# Designing a minibinder for an AAA+ ATPase domain

How can a small protein cover a surface where greasy side chains sit among histidines and glycine-rich loops? Nonpolar groups gain from being shielded from water, while polar groups need new partners when their water is displaced. This is the problem posed by the target, an AAA+ ATPase domain-containing protein from Pseudomonadota.

Target sequence: MKFVACGENALIIGKTGTGKSHVAKAVAYHAVQHGHKVQYIETDDFFNRYALSPPAQREARLRAILESDLLVLDDLFLSRTIPDEAGALLQTLIHQRYKLHRSVVVTSNRIVQDWGTYLGDNTMSTTILDRLMHHCHLLEFNGRSYRLKEAAETLARKTKES

Starting minibinder, 68 residues: DPNIFSFKSEEDYRRLKKALKKIYPDFSEEEIEDLMELIQQVLFLKKLGVSDEIIRDFAKEYIKEKRQ

Backbone model:
Amino acid sequence: MKFVACGENALIIGKTGTGKSHVAKAVAYHAVQHGHKVQYIETDDFFNRYALSPPAQREARLRAILESDLLVLDDLFLSRTIPDEAGALLQTLIHQRYKLHRSVVVTSNRIVQDWGTYLGDNTMSTTILDRLMHHCHLLEFNGRSYRLKEAAETLARKTKES
Amino acid sequence: DPNIFSFKSEEDYRRLKKALKKIYPDFSEEEIEDLMELIQQVLFLKKLGVSDEIIRDFAKEYIKEKRQ
């Protein structure tokens, strides 16, 4: 897989229910089948758990993530509320992967212009985006939902395993 | 700017949409837009070097979910 071998990134932007995770999972599955080390993270849940973890557990978890060939950060900024440490953690992950020439795939329902708002820091957002976008493949959805057939069939169900 | 996968112009988007409506006249506007999104996703996966086998399975799952 060329973009992983070259340490390139991917950014998948689209409204909730547009299949961003499905695209990211297809990429991760291919990478695993071809012998790459992959870390797949539900990002907001991870930030919450990381903030509550003792320092030694944080350091071990970070090492495992940084050693992967491909890091997938799924559903970045899904919640409006993230821990205070989340911005610094994101900046650390992106910066270290940039220095190590290791790939990151990010999915988000927030356009990149809004990331400073969710981080509470426009300078931090700019720094993160400069690193992430340096060698990056961008996919933008127009807001279509993978759950539309469920809604059309009478019920909008949430995908609990997403 | 790095590789951005979106329609190059509003005109290209409209041309593809019109062609798809001719091919699938029974599809709703929403179904046609879903198909356009699928095409964009497949092209992105191909650009990233995902295998044709995984892309075919991906597309089958997309269609199956939309038909339910």

Every structure and every effect on binding described here is computed, not measured. Each mutant is made from the best design so far, called the parent, and compared with it. Substitutions are always in the binder.

## 1. S51Y

What does S51Y do in the loop before helix 3?

Result: Predicted affinity falls, and the parent stays. The tyrosine keeps the serine's backbone hydrogen bond to target H30, rests against that histidine and adds a hydrogen bond to target H34. These gains do not explain the loss, though the binder also shifts, perhaps to accommodate the ring.

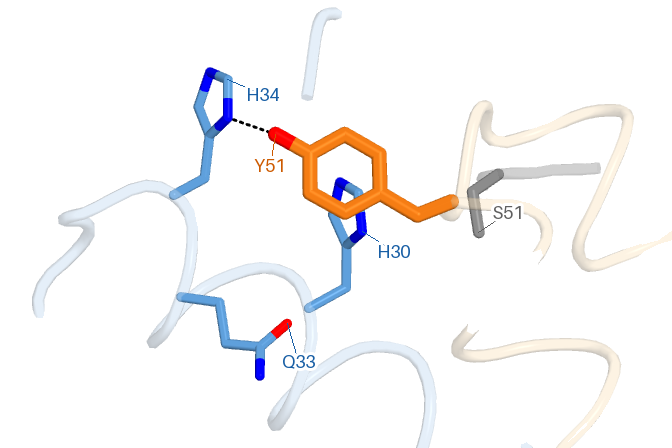
S51Y beside target H30, Q33 and H34, with the old side chain gray, the new one orange and target residues blue. In every panel, a dashed line is a polar contact in that particular model; the description keeps to bonds found in a majority of the models.

## 2. F44R and I54V

How does the binder respond to F44R in helix 2 and I54V in helix 3?

Result: It is predicted to bind far more weakly, and no reliable complex emerges. In the parent, F44 lies against target I12, V23, H137, L138 and L139, while I54 meets target A26, Y29 and H30. A charge in the largely nonpolar pocket around position 44 is probably costly, but shortening I54 may contribute.

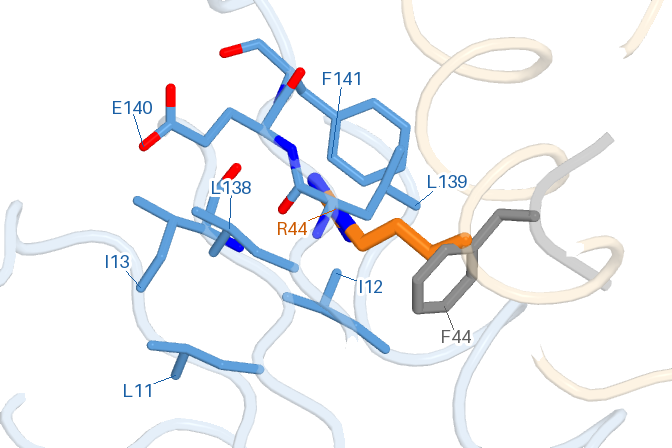
F44R laid onto the parent's pose, near target I12, L138, L139 and F141.

## 3. F44Y and E61H

What about F44Y, paired with E61H in helix 3?

Result: This mutant comes out far behind in the prediction and cannot be placed on the target with confidence. Binder E61 has no lasting contact in the parent, so suspicion falls on the tyrosine, whose hydroxyl may lack room or a partner near target I12 and V23.

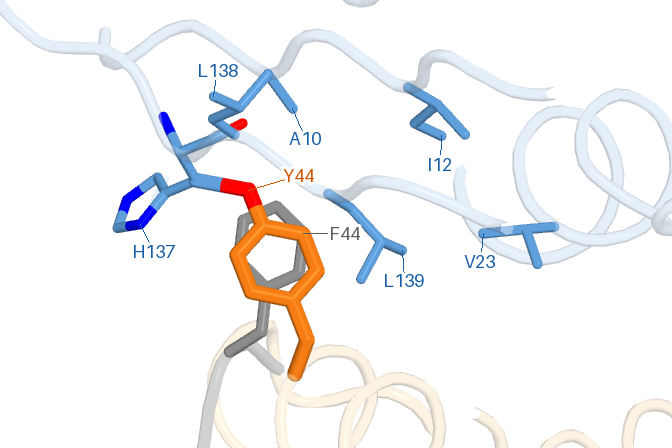
F44Y among target I12, V23, H137, L138 and L139.

## 4. L45Y

What follows from L45Y alone, in helix 2?

Result: Predicted affinity falls steeply, and the binder's placement becomes uncertain. The parent's leucine fits against V23 and A26 on a target helix. A long, rigid ring with a polar tip probably cannot fit where the helices approach so closely.

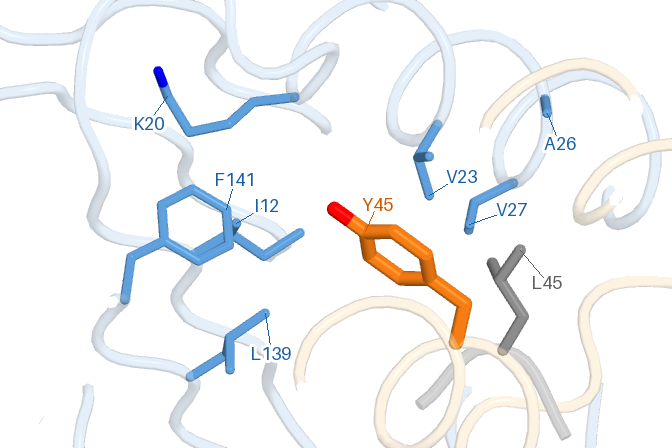
L45Y with target I12, V23, A26 and V27.

## 5. N3G and E65D

What is the effect of N3G in the N-terminal loop and E65D in helix 3?

Result: Predicted affinity is about unchanged, so neither is kept. Glycine retains the backbone hydrogen bond to target L138 and adds another to target C136, while D65 grazes target H22, where E65 has no steady contact. The binder shifts, bringing its D1 and P2 to target H137 and H135 but drawing its F44 away from target L138. Gains and losses may cancel.

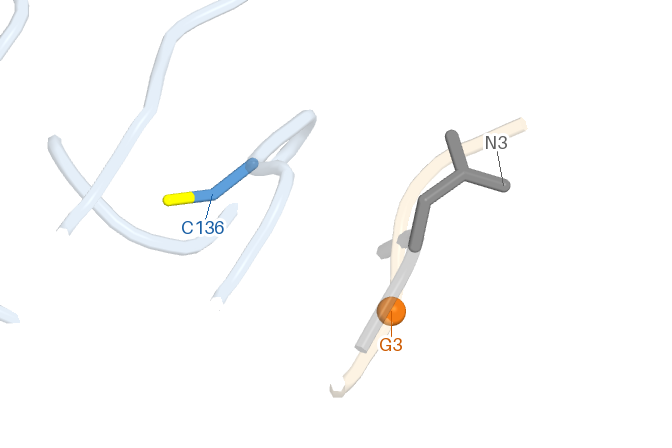
N3G near target C136, with the parent laid onto the new pose.

## 6. P2I and R67L

What do P2I and R67L do at opposite ends of the chain?

Result: The prediction is roughly level, and the parent stays. Neither original residue holds a steady contact. The new isoleucine reaches target M133, and binder D1 gains a backbone hydrogen bond with target C136, while L67 remains unengaged. Contacts from a presumably mobile terminus may be worth little.

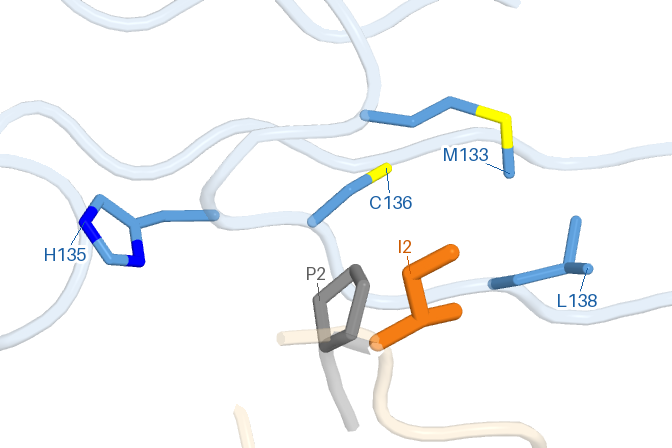
P2I with target M133, H135, C136 and L138.

## 7. L45Y and K47L

How does L45Y fare alongside K47L, also in helix 2?

Result: The pair is predicted to bind much more weakly, with no dependable arrangement on the target. In the parent, L45 touches target V23 and A26, and K47 leans on target H137. L45Y alone causes a large loss in mutant 4, so the effect of K47L cannot be read here.

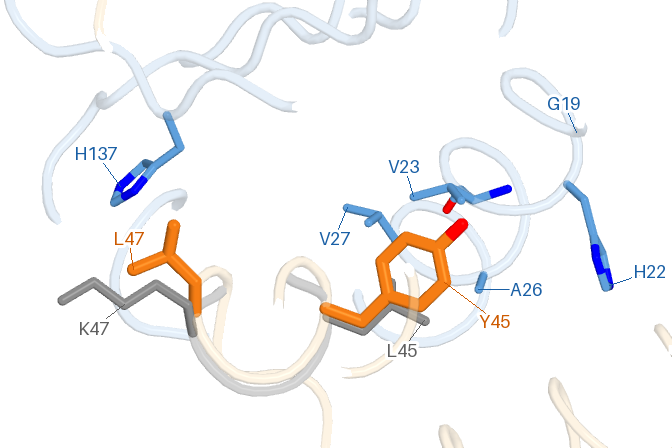
L45Y and K47L laid onto the parent's pose, near target V23, A26 and H137.

## 8. Q41G and Y62F

What happens with Q41G in helix 2 and Y62F in helix 3?

Result: Predicted affinity rises, and this mutant becomes the parent. Glycine only brushes target V23 and F141, which the glutamine presses against. F62 settles on target G19, whereas the tyrosine has no stable contact. The binder shifts, bringing its Y13 to target G143 and its Q40 to target F141. Shedding a polar side chain and a hydroxyl may let it seat better, although neither substitution is tested alone.

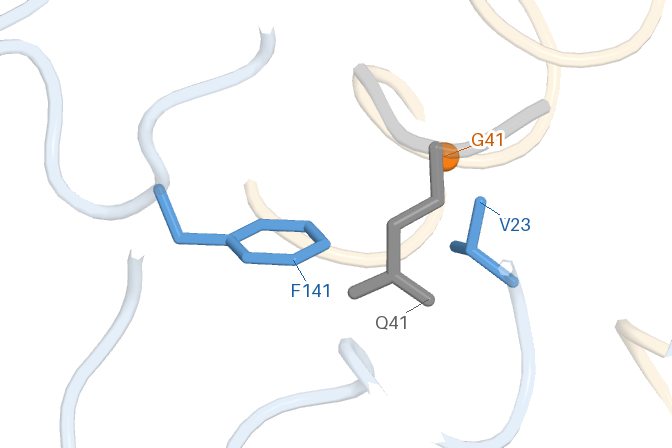
Q41G beside target V23 and F141, with the previous parent laid onto the new pose.

## 9. Q40I and L48H

Where do Q40I and L48H, both in helix 2, leave the design?

Result: Far behind the parent in the prediction. Isoleucine touches target L139 and F141 but cannot make the glutamine's hydrogen bond to the backbone of target E140. Histidine meets target F3 and H137 as leucine does, but is more polar. The binder moves, and its F44, V50 and S51 lose contacts with target I12, V27 and H30, respectively. Either substitution could be responsible.

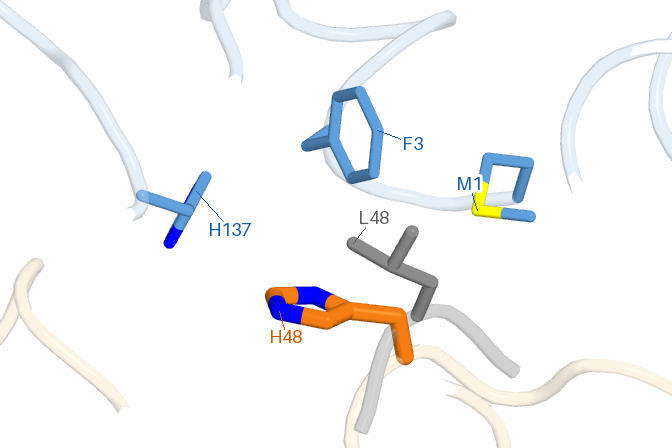
L48H near target M1, F3 and H137, with the parent laid onto the new pose.

## 10. F7V

What does F7V do in the N-terminal loop?

Result: Predicted affinity holds about steady, and the substitution is not carried forward. Phenylalanine only skims target S145, and valine makes no lasting contact, so the ring seems to contribute little in this parent.

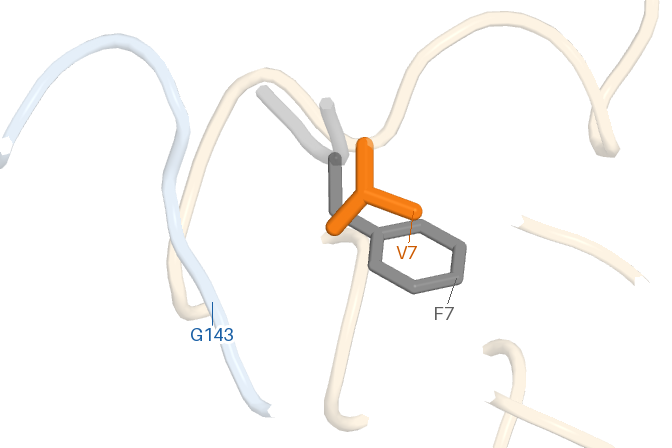
F7V with target G143.

## 11. F44H and L48Y

How do F44H and L48Y in helix 2 affect the design?

Result: Much weaker binding is predicted, and no trustworthy complex forms. The parent's F44 covers target I12, V23, H137 and L139, and its L48 covers target F3 and H137. Both replacements bring polar atoms into this mostly greasy patch, a plausible cost that cannot be divided between them.

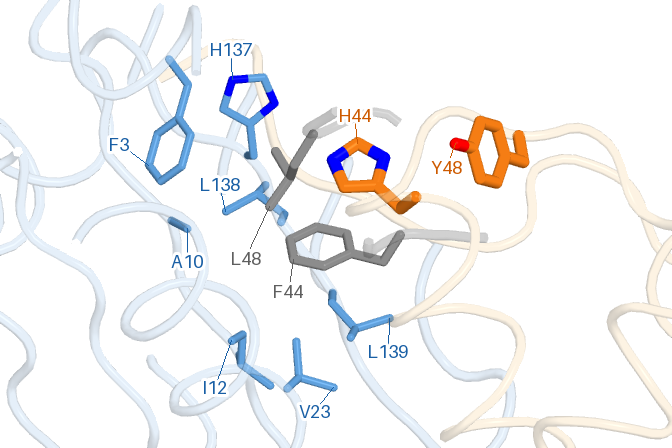
F44H and L48Y laid onto the parent's pose, near target F3, I12, V23 and H137.

## 12. I54F and F62N

What comes of I54F and F62N, both in helix 3?

Result: Predicted affinity falls sharply. F54 keeps the isoleucine's contacts with target A26, Y29 and H30 and reaches target Q33, but binder G49 loses its hydrogen bond to target H30 and binder V50 leaves target V27. N62 gives up target G19 and only grazes target H22. The larger ring may displace the binder's loop, the asparagine may leave a gap, or both.

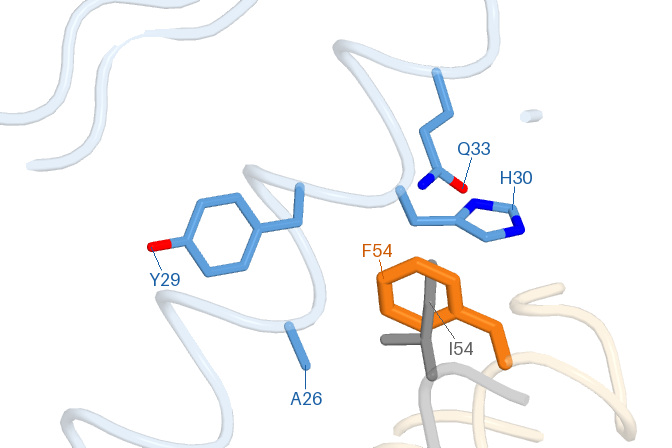
I54F against target A26, Y29, H30 and Q33.

## 13. Q40E

What does Q40E, an amide-to-acid swap in helix 2, do?

Result: The mutant is predicted to bind more tightly and becomes the parent. Glutamate stays against target F141 and trades the hydrogen bond to the backbone of target E140 for bonds to the backbone of target N142 and G143. A carboxylate is a good acceptor for a loop's NH groups, which probably explains the fit. Elsewhere, binder E10 gains a salt bridge with target R147, and binder E33 a hydrogen bond to target N142.

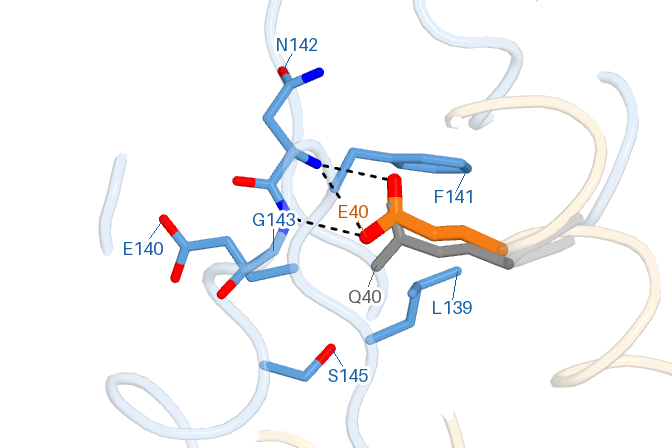
Q40E beside target E140, F141, N142 and G143.

## 14. E40M and L48F

How does a mutant with E40M and L48F in helix 2 compare?

Result: It comes out far behind in the prediction. Methionine rests on target L139, giving up the glutamate's contact with target F141 and its backbone hydrogen bonds. The binder shifts, its E10 parts from target R147, and its E33 and E37 lose their bonds to target N142. F48 still meets target F3 and H137. The lost polar network is a likely cause, though extra bulk at position 48 may matter too.

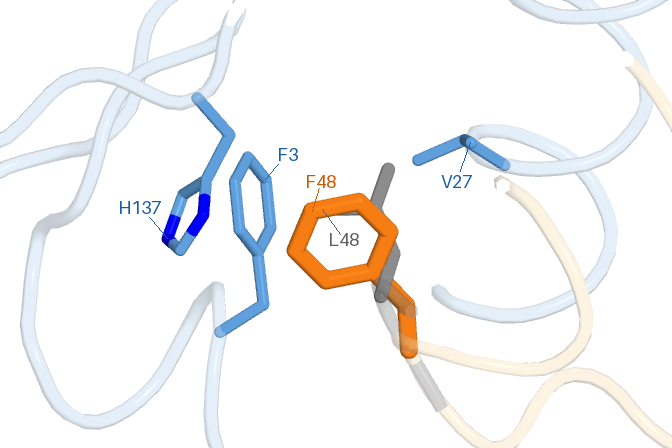
L48F with target F3, V27 and H137.

## 15. E37N and S51D

What is the outcome of E37N in helix 2 with S51D in the following loop?

Result: This mutant comes out ahead in the prediction, and both substitutions are carried forward. N37 stays against target T18 and F141 but lacks the glutamate's hydrogen bond to target N142. D51 keeps the backbone bond to target H30, nestles against it and adds hydrogen bonds to target H30 and H34. Binder E33 and G49 lose their bonds to target N142 and H30, respectively. A compact acid may suit the histidines better than the bulky tyrosine of mutant 1, but E37N could share the credit.

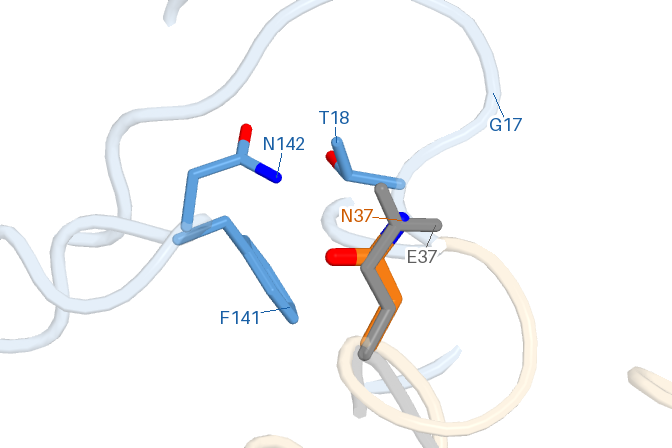
E37N near target G17, T18, F141 and N142.

## 16. D57L and E61D

What do D57L and E61D do along helix 3?

Result: Predicted binding is much the same, so the parent stays. Leucine just reaches target Y29, where D57 has no steady contact, and either acid at position 61 only brushes target H22. Both positions appear peripheral.

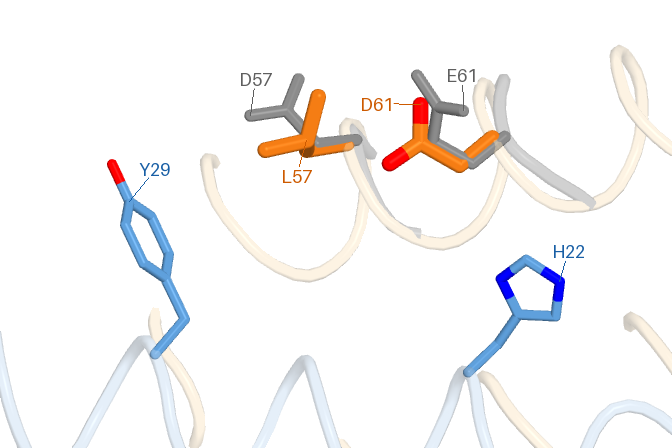
E61D and D57L with target H22 and Y29.

## 17. F7V and E65D

What happens when F7V in the N-terminal loop is combined with E65D in helix 3?

Result: Predicted affinity falls, and neither is kept. Position 7 goes from no steady contact to a glancing one with target G143. In this parent, E65 forms a hydrogen bond to target H22, which the shorter aspartate hardly reaches. That loss is the likelier cause, and it would fit the unchanged prediction for mutant 5, whose parent has no such bond to lose.

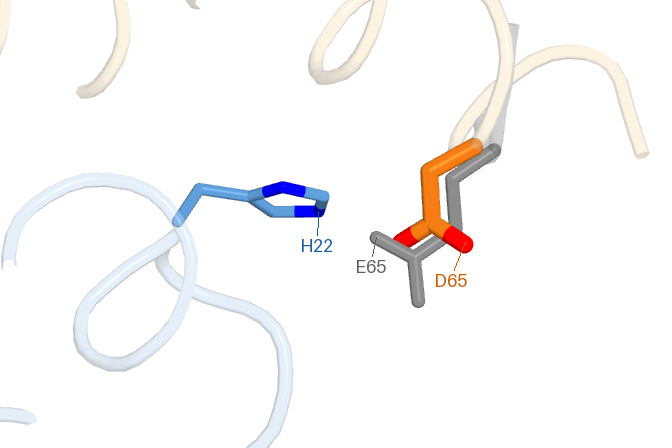
E65D beside target H22.

## Which design leads overall?

Mutant 15 is the best, far ahead of the starting design in the prediction and with a confidently modelled interface. It carries E37N, Q40E, Q41G, S51D and Y62F.

Final sequence: DPNIFSFKSEEDYRRLKKALKKIYPDFSEEEIEDLMNLIEGVLFLKKLGVDDEIIRDFAKEFIKEKRQ

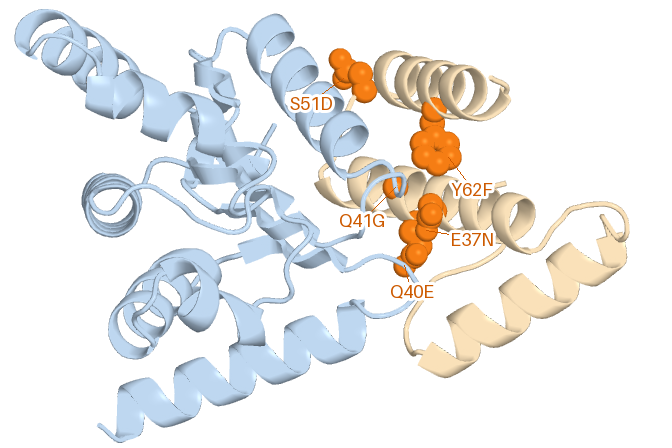
The final complex, with the target pale blue, the binder pale orange and side chains that differ from the start as orange spheres.

## What does this target want from a binder?

The predictions favor a closely fitted nonpolar center: binder F44 in the pocket around target I12, V23 and L139, binder L45 against target V23 and A26, and binder L48 against target F3 and H137. Binder I54 and F58 extend this surface along the target helix. Glycine at binder position 41 and phenylalanine at 62 are favored as a pair.

Around that center, they favor polar side chains of suitable reach. The clearest case is binder E40, which bonds to the backbone of target N142 and G143. Binder D51, favored together with N37, engages target H30 and H34. Binder E10 pairs with target R147, and binder position 65 seems to need glutamate's length to bond with target H22.

The predictions argue against tyrosine at binder positions 45 and 51. They also disfavor polar or charged replacements at 44, rings at 48, nonpolar residues at 40 and I54F with F62N, although that evidence comes from paired substitutions. Extra contacts at the N-terminus or light touches at the rim bring little predicted gain.